Q: The target is a zinc finger CGNR domain-containing protein from Actinomycetes.

Target sequence: MHFNPYGGAAAELAARLVNAGPDQDLRQLLADADYKPLGSVTAAQVAELRRWIRELDAMFDHPTVRRLNALLAKTTSQPYISTHDDRPPHLHFAQETAPVDERVKAYTAVGLAALFCDDPTRIGRCARVGCDQVFVDTSRNGRRRFCSTRCSTRVHVAEHRSRRAG

Starting binder: MEAFEFIKRAAKAAKDGQHDRGFQRLKYRYLNGINRPVVFERLFRLVAALDDPEHADDLAEARRLLAEDYERFLRAQ

Predicted complex (target, then binder):
């Protein structure tokens, strides 16, 4: 089974949102991720997104059918086929006119669920001891264990030093 | 919790723990109550992995404080 391209970008956005600091501008983060249509984003919508991000964060500790279904149940999903921005046909799970917080919630929940159905081990928290960032793995072979190459390098360097000392 | 200061000092000698985004995220989740049982587990693993004789006193204090905080957390459940 091949990974659904819609789910990949959506799951990556979910991880990026969780890994963002509390002071990071969510409007800018969504714009940087090329999330469209963005439109205006109100303070109330930002607050709702912050609450959503905390729920995503907790799910990354133990991705399970029950927890992913609980996330999906909190979205107002109405699937349709979109060709927005001259892209090939793809599924959307909220109307383009819906508030941005509703759209982002549906987008990220469905993306994580799709990735989970492909392979539950593609979703997790960084394997470096002391790092609490999250990862998703949208690559074909799905062997990612770290949130970044910085963390994988730090573990590799530490393992190399341990072998030389020992 | 004060254990973070001792962990930070022990980690700073080996890495820049103050500016480590991963450690900062761990502290953030603890302070905001995001899945604290898992956060405690990860903190205990971190303290166990920081095996530096030059910071043995800091690590001992971190372990003591973390255990006290964990016991307090369990009693509050």
């Amino acid at each position: 089974m091949h990974f659904n391209p819609y789910g990949g970008a959506a799951a990556e956005l979910a991880a990026r949102l969780v890994n963002a600091g509390p002071d990071q501008d969510l409007r800018q983060l969504l714009a940087d991720a090329d999330y469209k249509p963005l439109g205006s984003v109100t303070a109330a919508q930002v607050a709702e997104l912050r609450r959503w991000i905390r729920e995503l964060d907790a799910m990354f500790d133990h991705p399970t059918v029950r927890r992913l279904n609980a996330l999906l149940a909190k979205t107002t999903s109405q699937p349709y086929i979109s060709t927005h921005d001259d892209r090939p046909p793809h599924l959307h799970f909220a109307q383009e006119t819906a508030p941005v917080d509703e759209r982002v919630k549906a987008y990220t929940a469905v993306g994580l669920a799709a990735l989970f159905c492909d392979d539950p081990t593609r979703i997790g928290r960084c394997a470096r001891v002391g790092c609490d960032q999250v990862f998703v793995d949208t690559s074909r072979n799905g062997r990612r264990r770290f949130c970044s190459t910085r963390c994988s390098t730090r573990v590799h360097v530490a393992e190399h030093r341990s072998r030389r000392a020992g | 919790m004060e254990a973070f200061e001792f962990i930070k000092r022990a980690a700073k000698a080996a890495k820049d723990g103050q500016h480590d985004r991963g450690f900062q995220r761990l502290k953030y989740r603890y302070l905001n109550g995001i899945n604290r049982p898992v956060v405690f587990e990860r903190l205990f693993r971190l303290v166990a992995a920081l095996d530096d004789p030059e910071h043995a006193d800091d690590l001992a204090e971190a372990r003591r404080l973390l255990a006290e905080d964990y016991e307090r957390f369990l009693r509050a459940q």

All structures here, and every gain, loss or tie in binding, are computed rather than measured. What does Q18V, in the binder's second helix, do?

A: Predicted affinity is lower. Neither glutamine nor valine keeps a steady hold on the target here, so the contacts don't explain the drop.

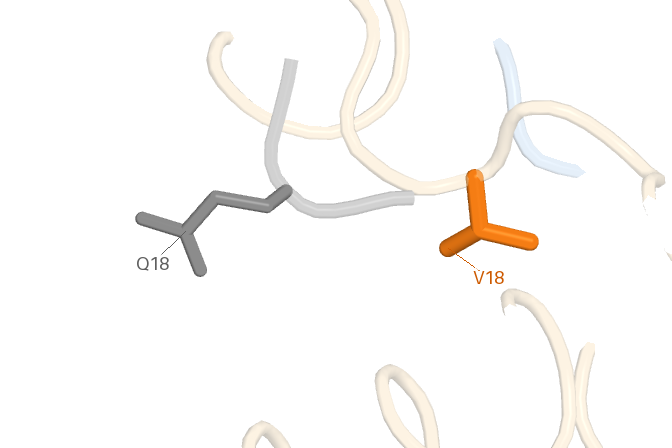
Q18V, with the old side chain gray and the new one orange; target residues, blue in these close-ups, are too distant to appear here. These views use one predicted model apiece and draw its polar contacts as dashes; the text follows the consensus of the predictions, so the two can differ.

Q: What about H19Y in the second helix with L46I in the third?

A: This mutant has far lower predicted affinity and cannot be placed reliably on the target. L46 originally rests against target V129 and G130, while H19 has no stable partner. The pair alone can't show which edit is responsible.

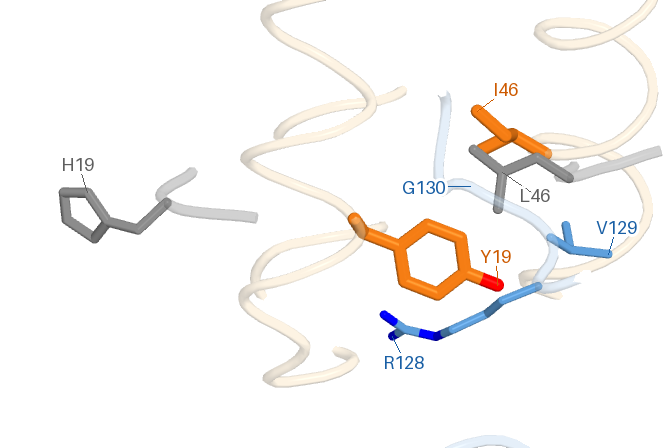
H19Y and L46I with target R128, V129 and G130.

Q: And Q18V together with H19Y?

A: Predicted affinity is about the same, so the starting design stays. The new valine grazes target R128, and the tyrosine makes no lasting contact.

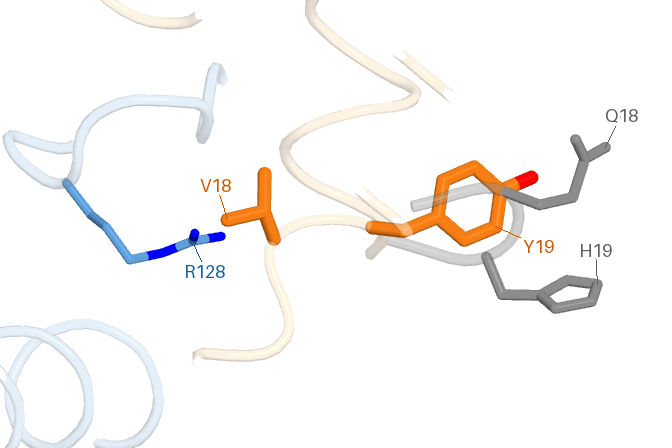
Q18V and H19Y with target R128.

Q: How does H19Y do alone?

A: Predicted affinity is higher, making this the best design so far. Unlike histidine, the tyrosine lies against target G130, plausibly because glycine leaves room for a larger ring. Binder Q18 gains a hydrogen bond to the G130 backbone, while L46 eases away from that glycine. This result also implicates L46I in the earlier large drop.

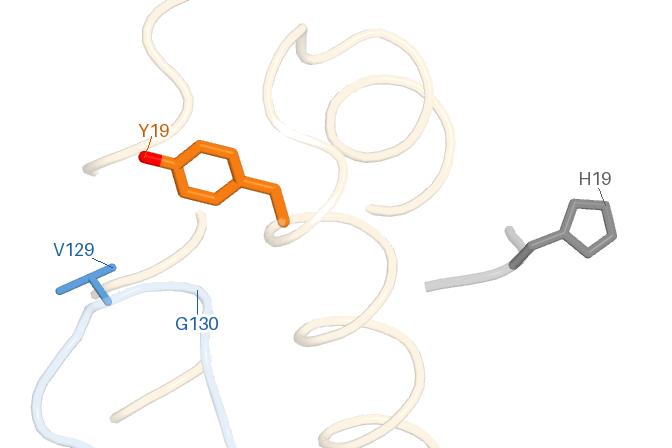
H19Y with target V129 and G130.

Q: With H19Y carried forward, what about R29L in the second helix and I34P in the following loop?

A: Predicted affinity falls sharply. R29 forms salt bridges with target D61 and D132, and I34 nestles against target R54, D57 and A58. In the mutant, leucine touches R54 instead of the aspartates, proline has no steady contact, and the binder shifts position. Either loss could account for the fall.

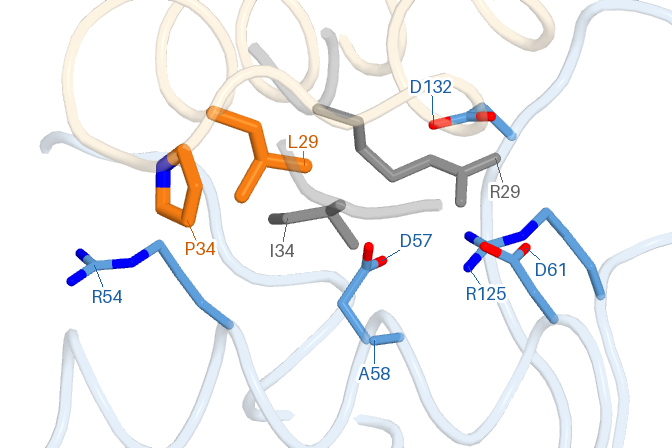
R29L and I34P with target R54, D57, A58, D61 and D132.

Q: What happens with R29Q and L46E?

A: Predicted affinity is much lower, with no dependable binding arrangement. Glutamine lacks the charge for R29's salt bridges, and glutamate puts a charge where L46 skims the target's nonpolar V129. Both may contribute.

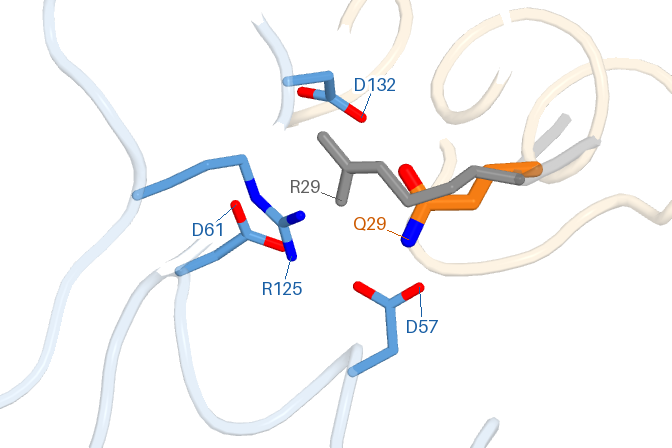
R29Q with target D57, D61, R125 and D132.

Q: How about Y28L in the second helix and N35S in the loop?

A: The pair gives far lower predicted affinity. Leucine keeps Y28's contact with target P22 but loses R54. Serine still hydrogen-bonds to target D61, but lacks N35's bonds to R67 and the A58 backbone. Binder Q18 also loses its bond to target G130. The smaller side chains may lack reach, though their effects can't be separated.

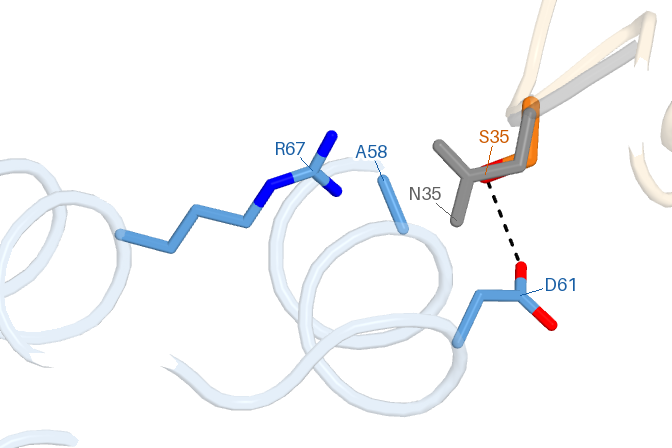
N35S with target A58, D61 and R67.

Q: And Y28F with R29A?

A: Predicted affinity drops steeply, and the binder's placement becomes uncertain. Phenylalanine retains the ring of the tyrosine that meets target P22 and R54, whereas alanine cannot form salt bridges. That makes R29A the likelier cause, although it isn't isolated.

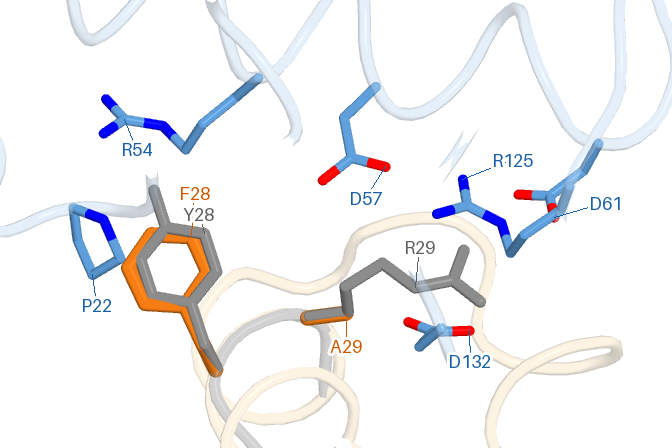
Y28F and R29A with target P22, R54, D61 and D132.

Q: What does R25N, in the second helix, do?

A: It leaves predicted affinity far lower, without a well-defined complex. R25 forms a salt bridge with target D57 and hydrogen-bonds to the backbone of target V18 and D132. Asparagine is neutral and probably too short to span these partners.

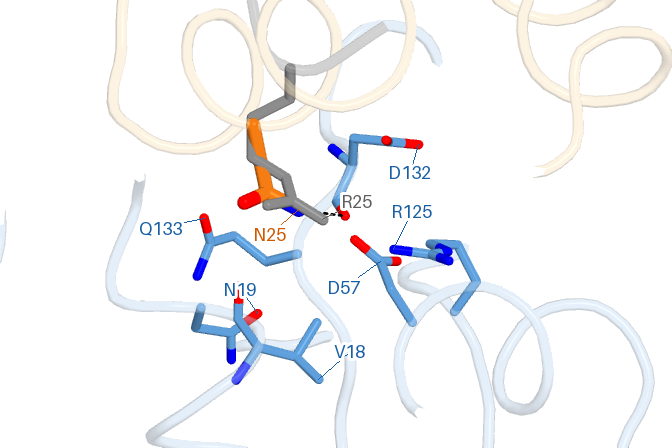
R25N with target V18, D57, D132 and Q133.

Q: What about N35V in the loop?

A: Predicted affinity is again much lower, and no reliable placement emerges. Valine's side chain cannot make asparagine's hydrogen bonds to target A58, D61 and R67, which suggests that this spot needs a polar group.

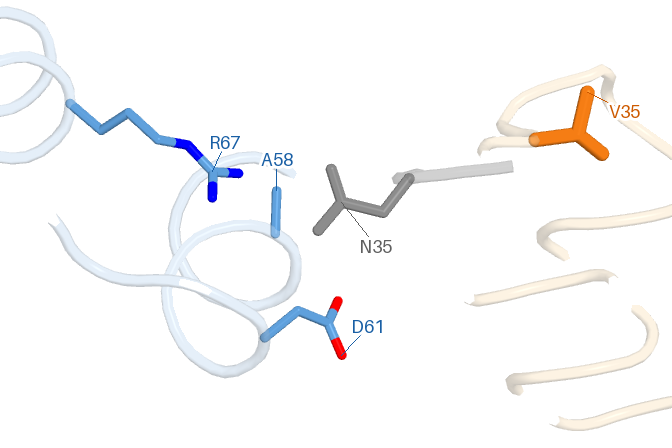
N35V with target A58, D61 and R67.

Q: How does R29Y fare with A49R, in the third helix?

A: There is a large fall in predicted affinity, and the binding geometry is unresolved. Tyrosine cannot replace R29's charge beside the target's aspartates. A49 only brushes target V129, and a bulky arginine might fit poorly there too.

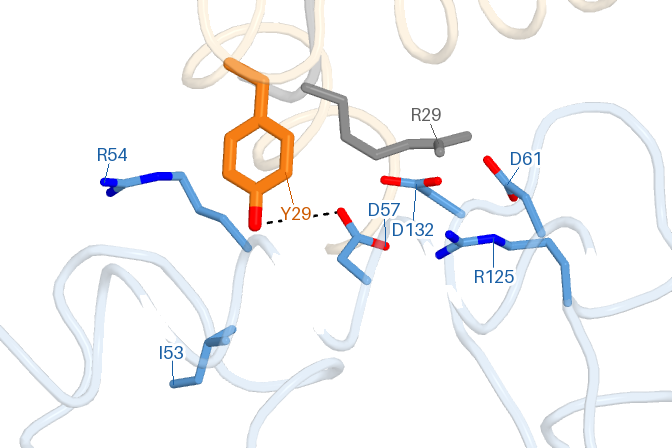
R29Y with target D57, D61, R125 and D132.

Q: And R42M, also in the third helix?

A: Predicted affinity is far lower, with no convincing fit to the target. R42 pairs with target D132 and hydrogen-bonds to the backbone of C126 and C131. Methionine offers length without charge or hydrogen-bond donors, so arginine's polar tip appears to be what matters.

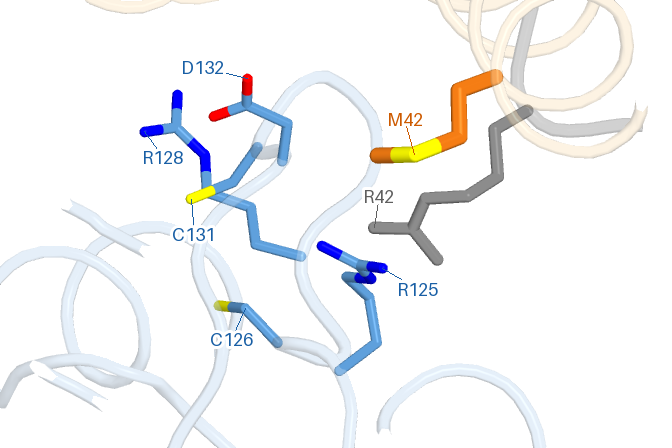
R42M with target R125, C126, C131 and D132.

Q: What comes of P37D and R45A in that same helix?

A: Predicted affinity is higher, and both edits join H19Y in the best design so far. Position 37 has no steady target contact before or after. R45 leans on target V129, which alanine scarcely reaches, and binder Q18 loses its hydrogen bond to target G130. These contacts don't explain the gain, and neither edit can be credited alone.

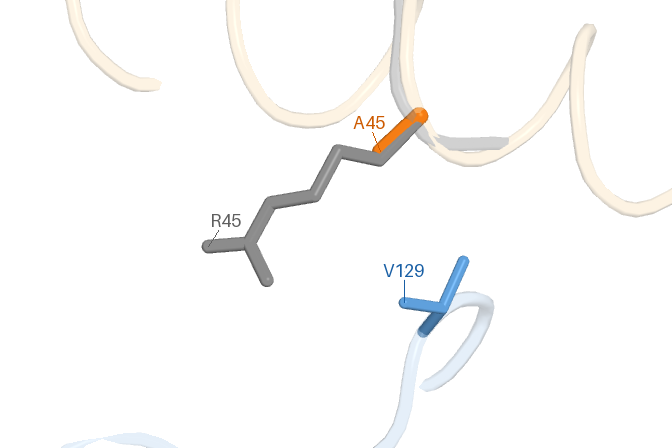
R45A with target V129.

Q: From that design, what about Q18E with R29K?

A: Predicted affinity comes out much lower. Q18 lies against target R128 and C131, while glutamate forms salt bridges with R128 and R150. Lysine pairs with target D57 and D61 but loses arginine's link to D132, and binder Y28 loses contact with target P22. Positive charge alone may be insufficient at position 29, though Q18E could share the blame.

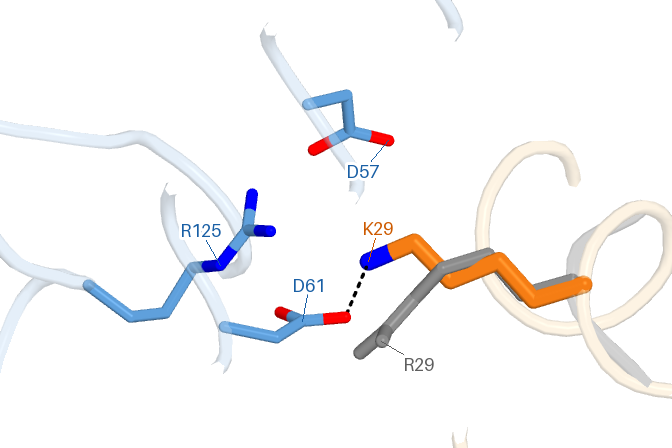
R29K with target D57, D61 and R125.

Q: What does Q18N do?

A: Predicted affinity is essentially unchanged, so Q18 stays. Asparagine keeps the contacts with target R128 and C131 and adds a hydrogen bond to the G130 backbone, apparently for little net benefit.

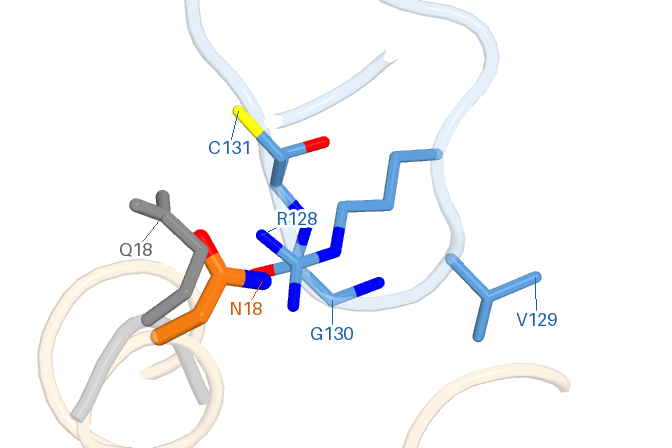
Q18N with target R128, G130 and C131.

Q: And L26N, in the second helix?

A: Far lower predicted affinity follows, and the binder has no clear placement. L26 sits against target D132, the aspartate that binder R29 and R42 also engage. Leucine may shield those salt bridges from water in a way that polar asparagine cannot.

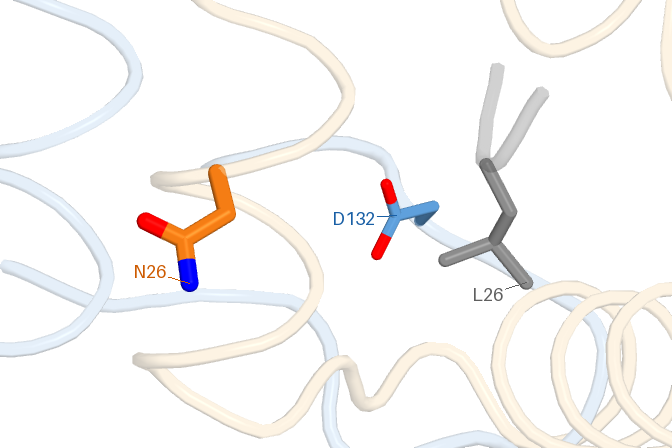
L26N with target D132.

Q: Which design is best overall?

A: The one carrying H19Y, P37D and R45A, whose predicted affinity is far higher than the starting binder's and whose interface is modelled with confidence.

Its sequence: MEAFEFIKRAAKAAKDGQYDRGFQRLKYRYLNGINRDVVFERLFALVAALDDPEHADDLAEARRLLAEDYERFLRAQ

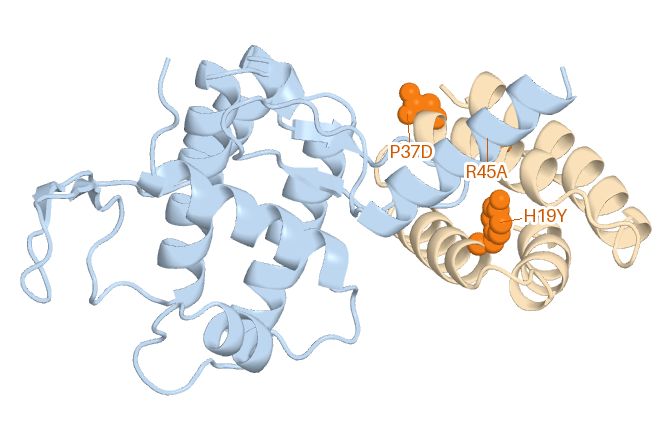
The whole complex, with the target pale blue, the binder pale orange and the side chains from H19Y, P37D and R45A as orange spheres.

Q: What does this target want from a binder?

A: The predictions favor arginines at binder positions 25, 29 and 42, facing the target's acidic D57, D61 and D132 despite its like-charged R125 nearby. Single edits support R25 and R42, which also bond to the target's backbone. The case for R29 rests on paired edits, all with far lower predicted affinity.

Around these arginines, the predictions favor nonpolar leucine at 26, hydrogen-bonding asparagine at 35 and tyrosine at 19, against target G130. Binder Y28 and I34 cover the target's surface around R54, though neither is changed alone. Position 18 accepts glutamine or asparagine, and aspartate at 37 with alanine at 45 is favored as a pair.

The predictions argue against shortening or neutralizing the central arginines, making position 26 polar or making position 35 nonpolar. They also disfavor valine at 18 and isoleucine at 46, so even a residue with little target contact may not be free to change.